Q: What is the target, and how does the starting design sit on it?

A: The target is ubiquitin-conjugating enzyme E2 G2: MVRCCPGSWWRWGALRLRRMAGTALKRLMAEYKQLTLNPPEGIVAGPMNEENFFEWEALIMGPEDTCFEYGVFPAILSFPLDYPLSPPKMRFTCEMFHPNIYPDGRVCISILHAPGDDPMGYESSAERWSPVQSVEKILLSVVSMLAEPNDESGANVDASKMWREDREQFNKIAKQIVQKSLGL

The starting design is a 70-residue minibinder: EEELREFFSEDKPEVLMKIFERLERRVEKAKEKASDNDERIILRAFIKFGGKSFKQFYIYYKVFIKEDEE

Co-folded model of the target and the binder:
Amino acid sequence: MVRCCPGSWWRWGALRLRRMAGTALKRLMAEYKQLTLNPPEGIVAGPMNEENFFEWEALIMGPEDTCFEYGVFPAILSFPLDYPLSPPKMRFTCEMFHPNIYPDGRVCISILHAPGDDPMGYESSAERWSPVQSVEKILLSVVSMLAEPNDESGANVDASKMWREDREQFNKIAKQIVQKSLGL
Amino acid sequence: EEELREFFSEDKPEVLMKIFERLERRVEKAKEKASDNDERIILRAFIKFGGKSFKQFYIYYKVFIKEDEE
């Protein structure tokens, strides 16, 4: 079996990959329609263009009455072919200073990781990825993360320490990040 | 609301104009409370956010509405 059917094995694999991509595309188109017709406050997201639904752009506005207020933070979401079985990856493309965001912009929150994939030691009560999650829930979790920073992941050690030990300086840097997001 | 959904199915440019109107109202309310420096920050934030919203509605139109007509 393993050695004797080269033509039938690649056809079986190709059919499976095509089926997975079709399912992912249908799900992404439905989520895009929902996000566009009923956008959450301060969030806009969708594919970068109509030709590739597996790469999205997002803008997330900093929550009101927080140190990130009025920041406008661009990000990219990259979707796997087996979406929604696997979560997307998310990366901010602007400078960020936050405990849950790596210095290179990669977002590190529990909803972006399946239950068996816990590289950062997320708290056990934290919501993880599952197929019933959505892009909307990811983006709302990011907004919540911006409103209430959480130092448990340790993606940015300097930000985590400052959030715990010098909130005033954290807020000052966050306001500078807001201005940089606006080209000021 | 439900009017926005029906509006999407018929008049795409007017949906964009309603989005602009909502953004302008939010900017005007924010300006009433802001200092001069804060006002500049607020206006720039809403313009940047609004511009992306227009891009996404244009992509939505090309994907879901233009295809149905042609």

All structures and binding outcomes here are computed, not measured. The binder's third helix makes most of the contact. One end lies near target Y70 and L182, the middle crosses strands bearing V44, L59 and M61, and the other end meets target Y32 and E50. This is the first reference, against which binder mutations are compared.

Q: What does F49→A + I59→L do?

A: It is expected to be a much weaker binder, with no reliable pose. Binder F49 covers target V44, L59 and M61, while I59 meets target Y32, N49 and E50. Alanine probably leaves the hydrophobic patch bare, though the leucine may also contribute.

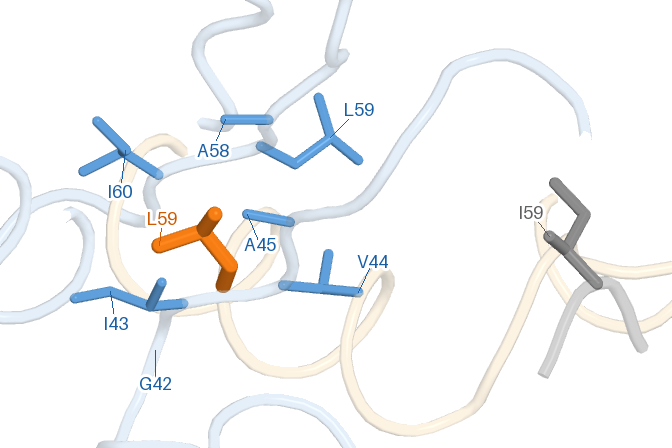
I59→L is overlaid on the earlier pose, with target V44, A45 and L59 drawn; old side chains are gray, new ones orange and target residues blue. The close-ups each come from a single predicted structure, whose polar contacts are dashed; the description keeps to bonds found in a majority of the models.

Q: And R22→Q + F49→M?

A: This pair is computed to be favorable and becomes the reference. Methionine keeps the phenylalanine's contacts and adds target V72, perhaps because a flexible chain fits the strands better. On the second helix, Q22 grazes target P39, where arginine had no steady partner. Neither mutation can be credited alone.

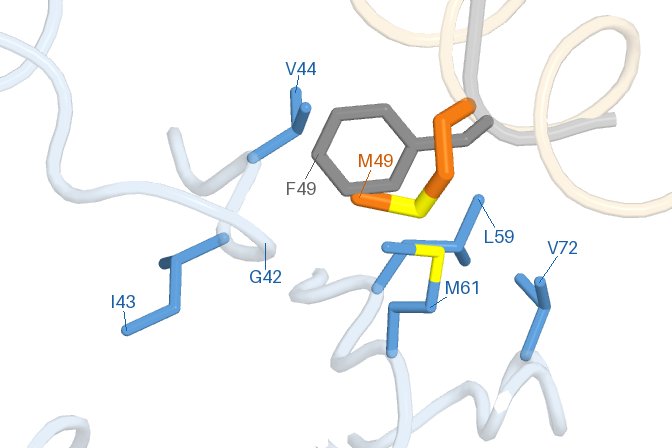
F49→M is shown with target V44, L59, M61 and V72.

Q: What about K33→L + K62→G?

A: A much weaker binder is expected, and its placement is uncertain. Binder K33 forms salt bridges with target E64 and D65, and K62 with target E50. Both charges disappear beside acidic loops, and glycine may also loosen the helix.

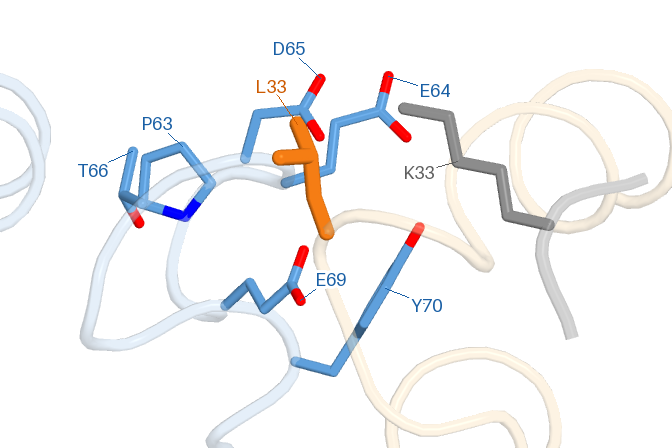
K33→L is overlaid on the earlier pose, with target E64, D65 and Y70.

Q: How does I42→W + V63→T fare?

A: It is computed to be strongly unfavorable, with no dependable pose. Binder I42 rests on target Y70, and V63 on target E50 and F53. Tryptophan may crowd the first site, or threonine may be too polar for the second.

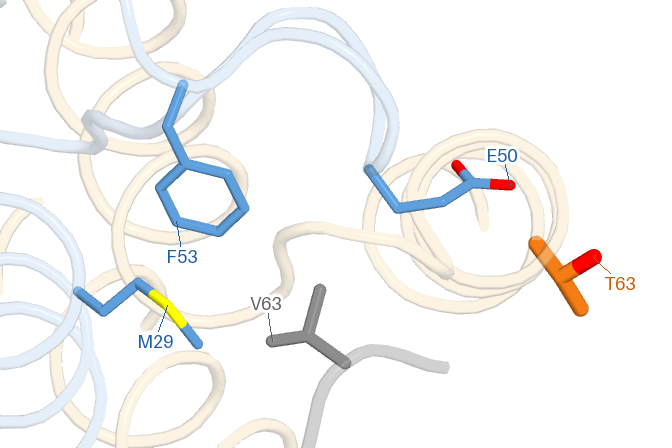
V63→T is overlaid on the earlier pose, with target M29, E50 and F53.

Q: What comes of Q22→K + A45→W + K48→I?

A: The design is expected to be a weaker binder, and its pose is unresolved. Binder Q22 only brushes target P39, but A45 sits against target Y70, perhaps leaving little room for tryptophan. Isoleucine cannot reproduce K48's side-chain hydrogen bond to the target S181 backbone.

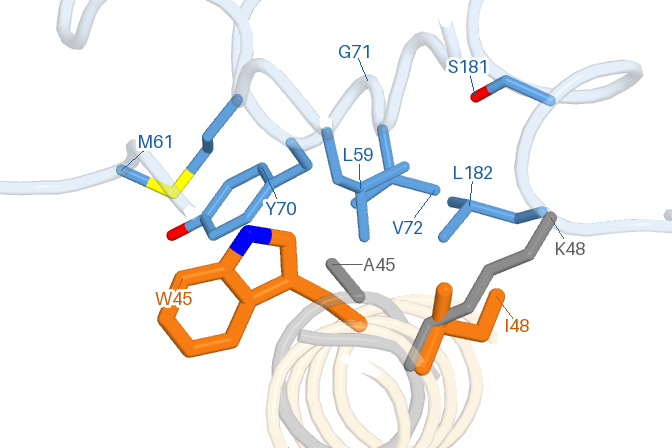
A45→W + K48→I is shown with target Y70, V72, S181 and L182.

Q: And V15→G + K52→Y?

A: This is expected to be a stronger binder and becomes the reference. Binder V15 has no steady contact, whereas G15 makes a backbone hydrogen bond with target L37. Tyrosine gives up the lysine's salt bridge to target E57 and its V44 contact, but lies against E57 and L59. Binder I19 also gains target P39 and V44, so closer seating of the second helix may contribute.

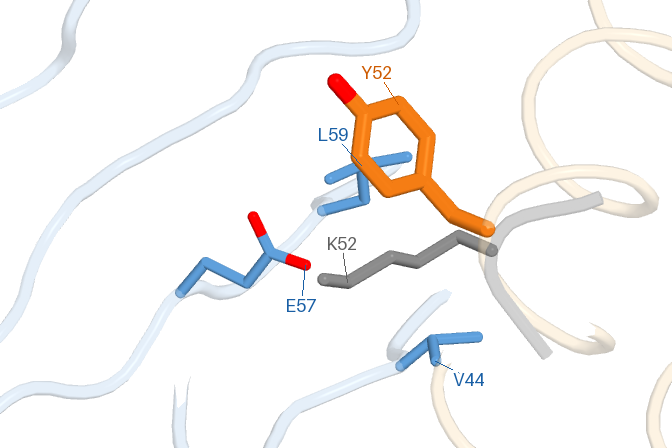
K52→Y is shown with target V44, E57 and L59.

Q: What does D11→Q + Y60→L do?

A: The pair is computed to be unfavorable. Q11, in a loop previously without steady contact, grazes target L37. Binder Y60 spans target Y32, K33, T36 and L37, and leucine loses T36, suggesting that it covers this helix less well.

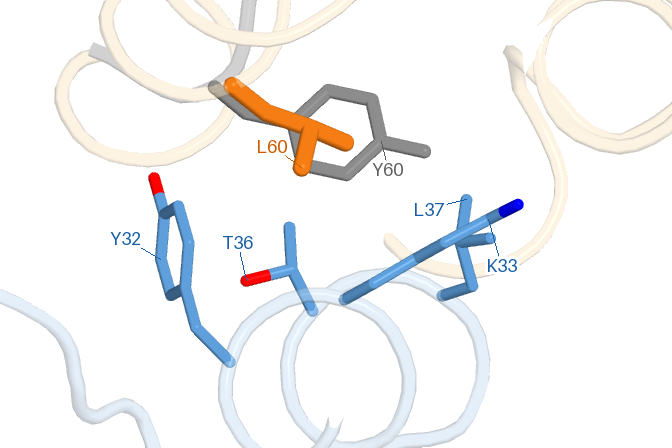
Y60→L is shown with target Y32, K33, T36 and L37.

Q: What about K29→R + Q56→F + Y60→L?

A: Here a far weaker binder is expected. R29 keeps the salt bridge to target E64 but loses D65. F56 lacks the glutamine's side-chain hydrogen bonds to target Y32 and the P47 backbone, which may leave polar groups unsatisfied. L60 retains the tyrosine's partners.

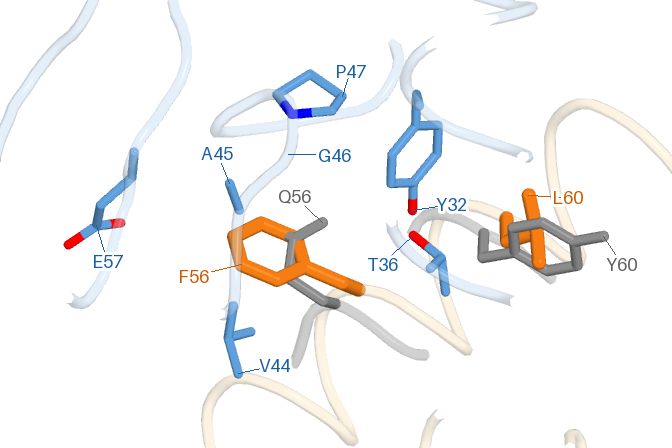
Q56→F + Y60→L is shown with target Y32, T36, V44 and P47.

Q: How about Y60→T + K62→H?

A: These mutations are computed to be highly unfavorable. Threonine hydrogen-bonds to target Y32 but gives up the ring's packing along that helix. Histidine, shorter than lysine and mostly neutral, touches target E50 without a salt bridge. Either loss could matter.

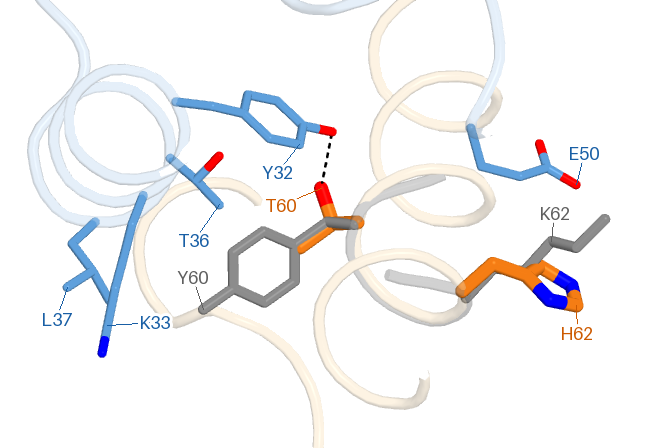
Y60→T + K62→H is shown with target Y32, T36, L37 and E50.

Q: And D38→A + I41→L + K66→R?

A: It is expected to be a much stronger binder and becomes the reference. A38 rests on target Y70, where aspartate made no steady contact; removing a negative charge near the target's acidic loop may help. L41 keeps isoleucine's partners, target Y70 and L182, and position 66 remains without a steady partner. Binder K18 gains a hydrogen bond to the target L37 backbone as G15 loses its own. The individual contributions are unresolved.

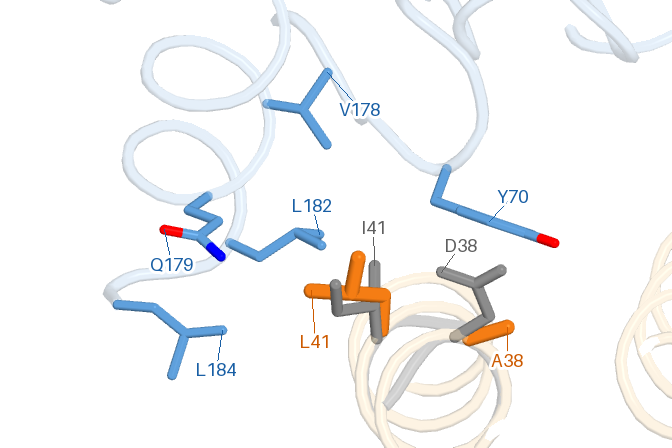
D38→A + I41→L is shown with target Y70, L182 and L184.

Q: What happens with I59→M + Y60→L?

A: The result is computed to be very unfavorable. Methionine keeps isoleucine's contacts and adds target P47, but L60 loses target Y32 and L37, including the backbone hydrogen bond to Y32. Poorer anchoring on the target helix is a plausible cause.

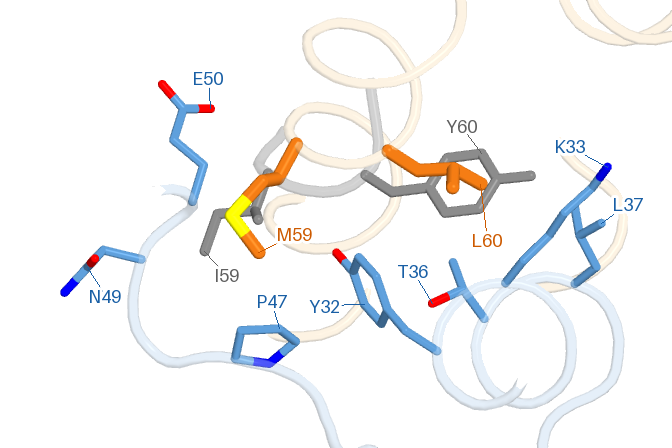
I59→M + Y60→L is shown with target Y32, L37, P47 and E50.

Q: What about I42→Q + Q56→F + Y60→L?

A: This design is expected to be a far weaker binder. Q42 still meets target Y70, but with a polar side chain. F56 adds contact with target E57 while losing the side-chain hydrogen bond to Y32, and L60 loses target L37. Added bulk at 56 apparently does not offset these changes.

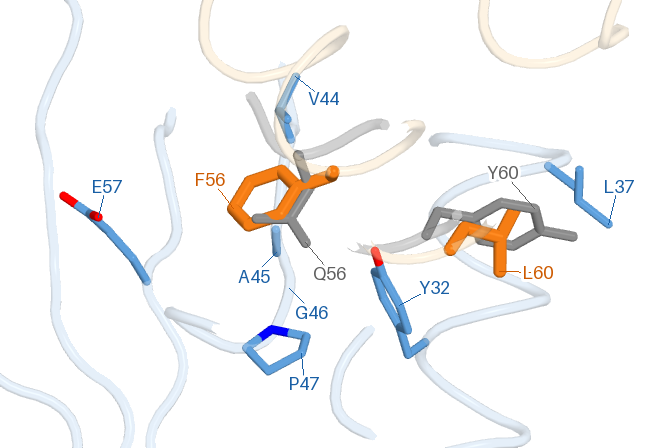
Q56→F + Y60→L is shown with target Y32, L37, V44 and E57.

Q: And K48→I + Y60→L?

A: Together they are computed to be strongly unfavorable. Binder K48 lies along target L59 and V72 and hydrogen-bonds to the V72 and S181 backbones; isoleucine touches only target L182. L60 keeps its partners, so the contacts point toward the missing lysine without isolating it.

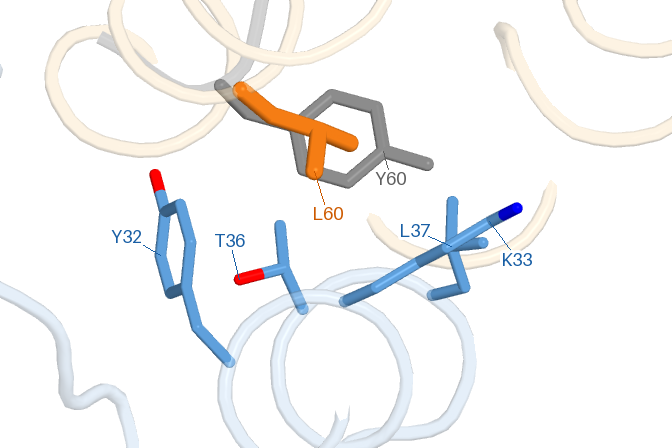
Y60→L is shown with target Y32, K33, T36 and L37.

Q: How does K29→H + K33→H + I59→V fare?

A: A weaker binder is expected. H29 merely brushes target E64 and D65, where lysine forms salt bridges. H33 loses the salt bridge to target E69 and the hydrogen bond to Y70, and the smaller V59 loses target E50. Reduced charge and reach probably both play a part.

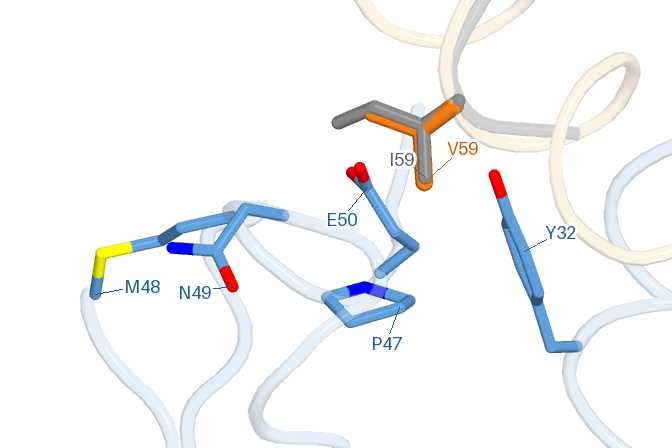
I59→V is shown with target Y32, N49 and E50.

Q: What does Y60→L + V63→I do?

A: It is computed to be very unfavorable. I63 adds target Y32 to valine's E50 and F53 contacts, but L60 loses target K33 and L37, and binder F64 loses Y32. The extra methyl group apparently cannot make up for the missing ring, and may itself disturb the fit.

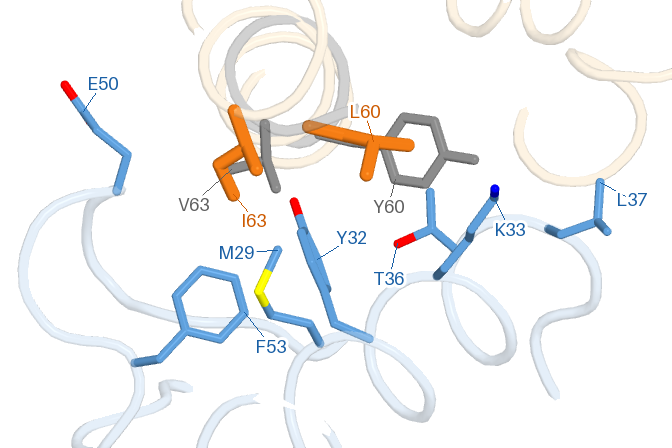
Y60→L + V63→I is shown with target Y32, K33, L37 and F53.

Q: And R44→K + K62→R?

A: Predicted binding is about unchanged, so the reference stays. K44 still lies against target L182 and L184, though without arginine's hydrogen bond to the L182 backbone. R62 preserves the salt bridge to target E50. Either long, positive side chain seems acceptable at these sites.

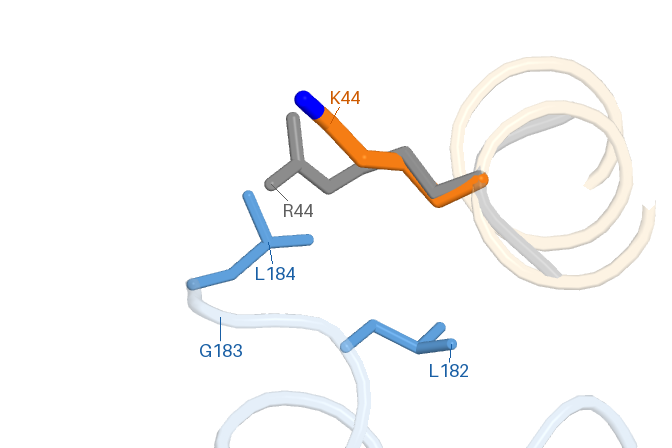
R44→K is shown with target L182, G183 and L184.

Q: Which design is best overall?

A: The one carrying V15→G + R22→Q + D38→A + I41→L + F49→M + K52→Y + K66→R. It has a confidently modelled interface and is expected to be a much stronger binder than the start.

Its sequence is: EEELREFFSEDKPEGLMKIFEQLERRVEKAKEKASDNAERLILRAFIKMGGYSFKQFYIYYKVFIREDEE

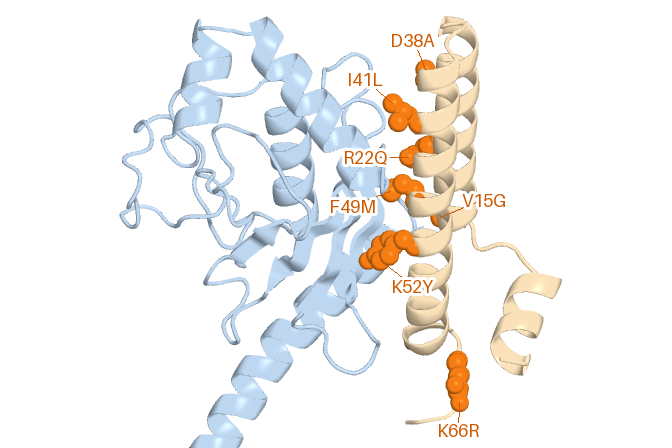
The final complex has the target in pale blue, the binder in pale orange and side chains that differ from the start as orange spheres.

Q: What does this target want from a binder?

A: The predictions favor a helix with substantial side chains over the target's strands: binder M49 on V44, L59, M61 and V72, with Y52 beside it. Near target Y70 and L182, they favor small or aliphatic residues at binder 38, 41, 42 and 45. At the other end, binder I59, Y60, V63 and F64 cover the area around target Y32 and F53. Every design replacing Y60 is expected to be a weaker binder, although each also carries other mutations.

Polar contacts frame this packing. Binder Q56 hydrogen-bonds to target Y32, and K48 to backbone at V72 and S181. Long, positive side chains suit binder 29 and 33, facing target E64, D65 and E69, and binder 62, facing E50.

With the caution that mutations come in groups, the predictions argue against shrinking binder 49 or 60, placing tryptophan at 42 or 45, making 48 or 56 purely hydrophobic, and removing positive charge opposite the target's acidic loops.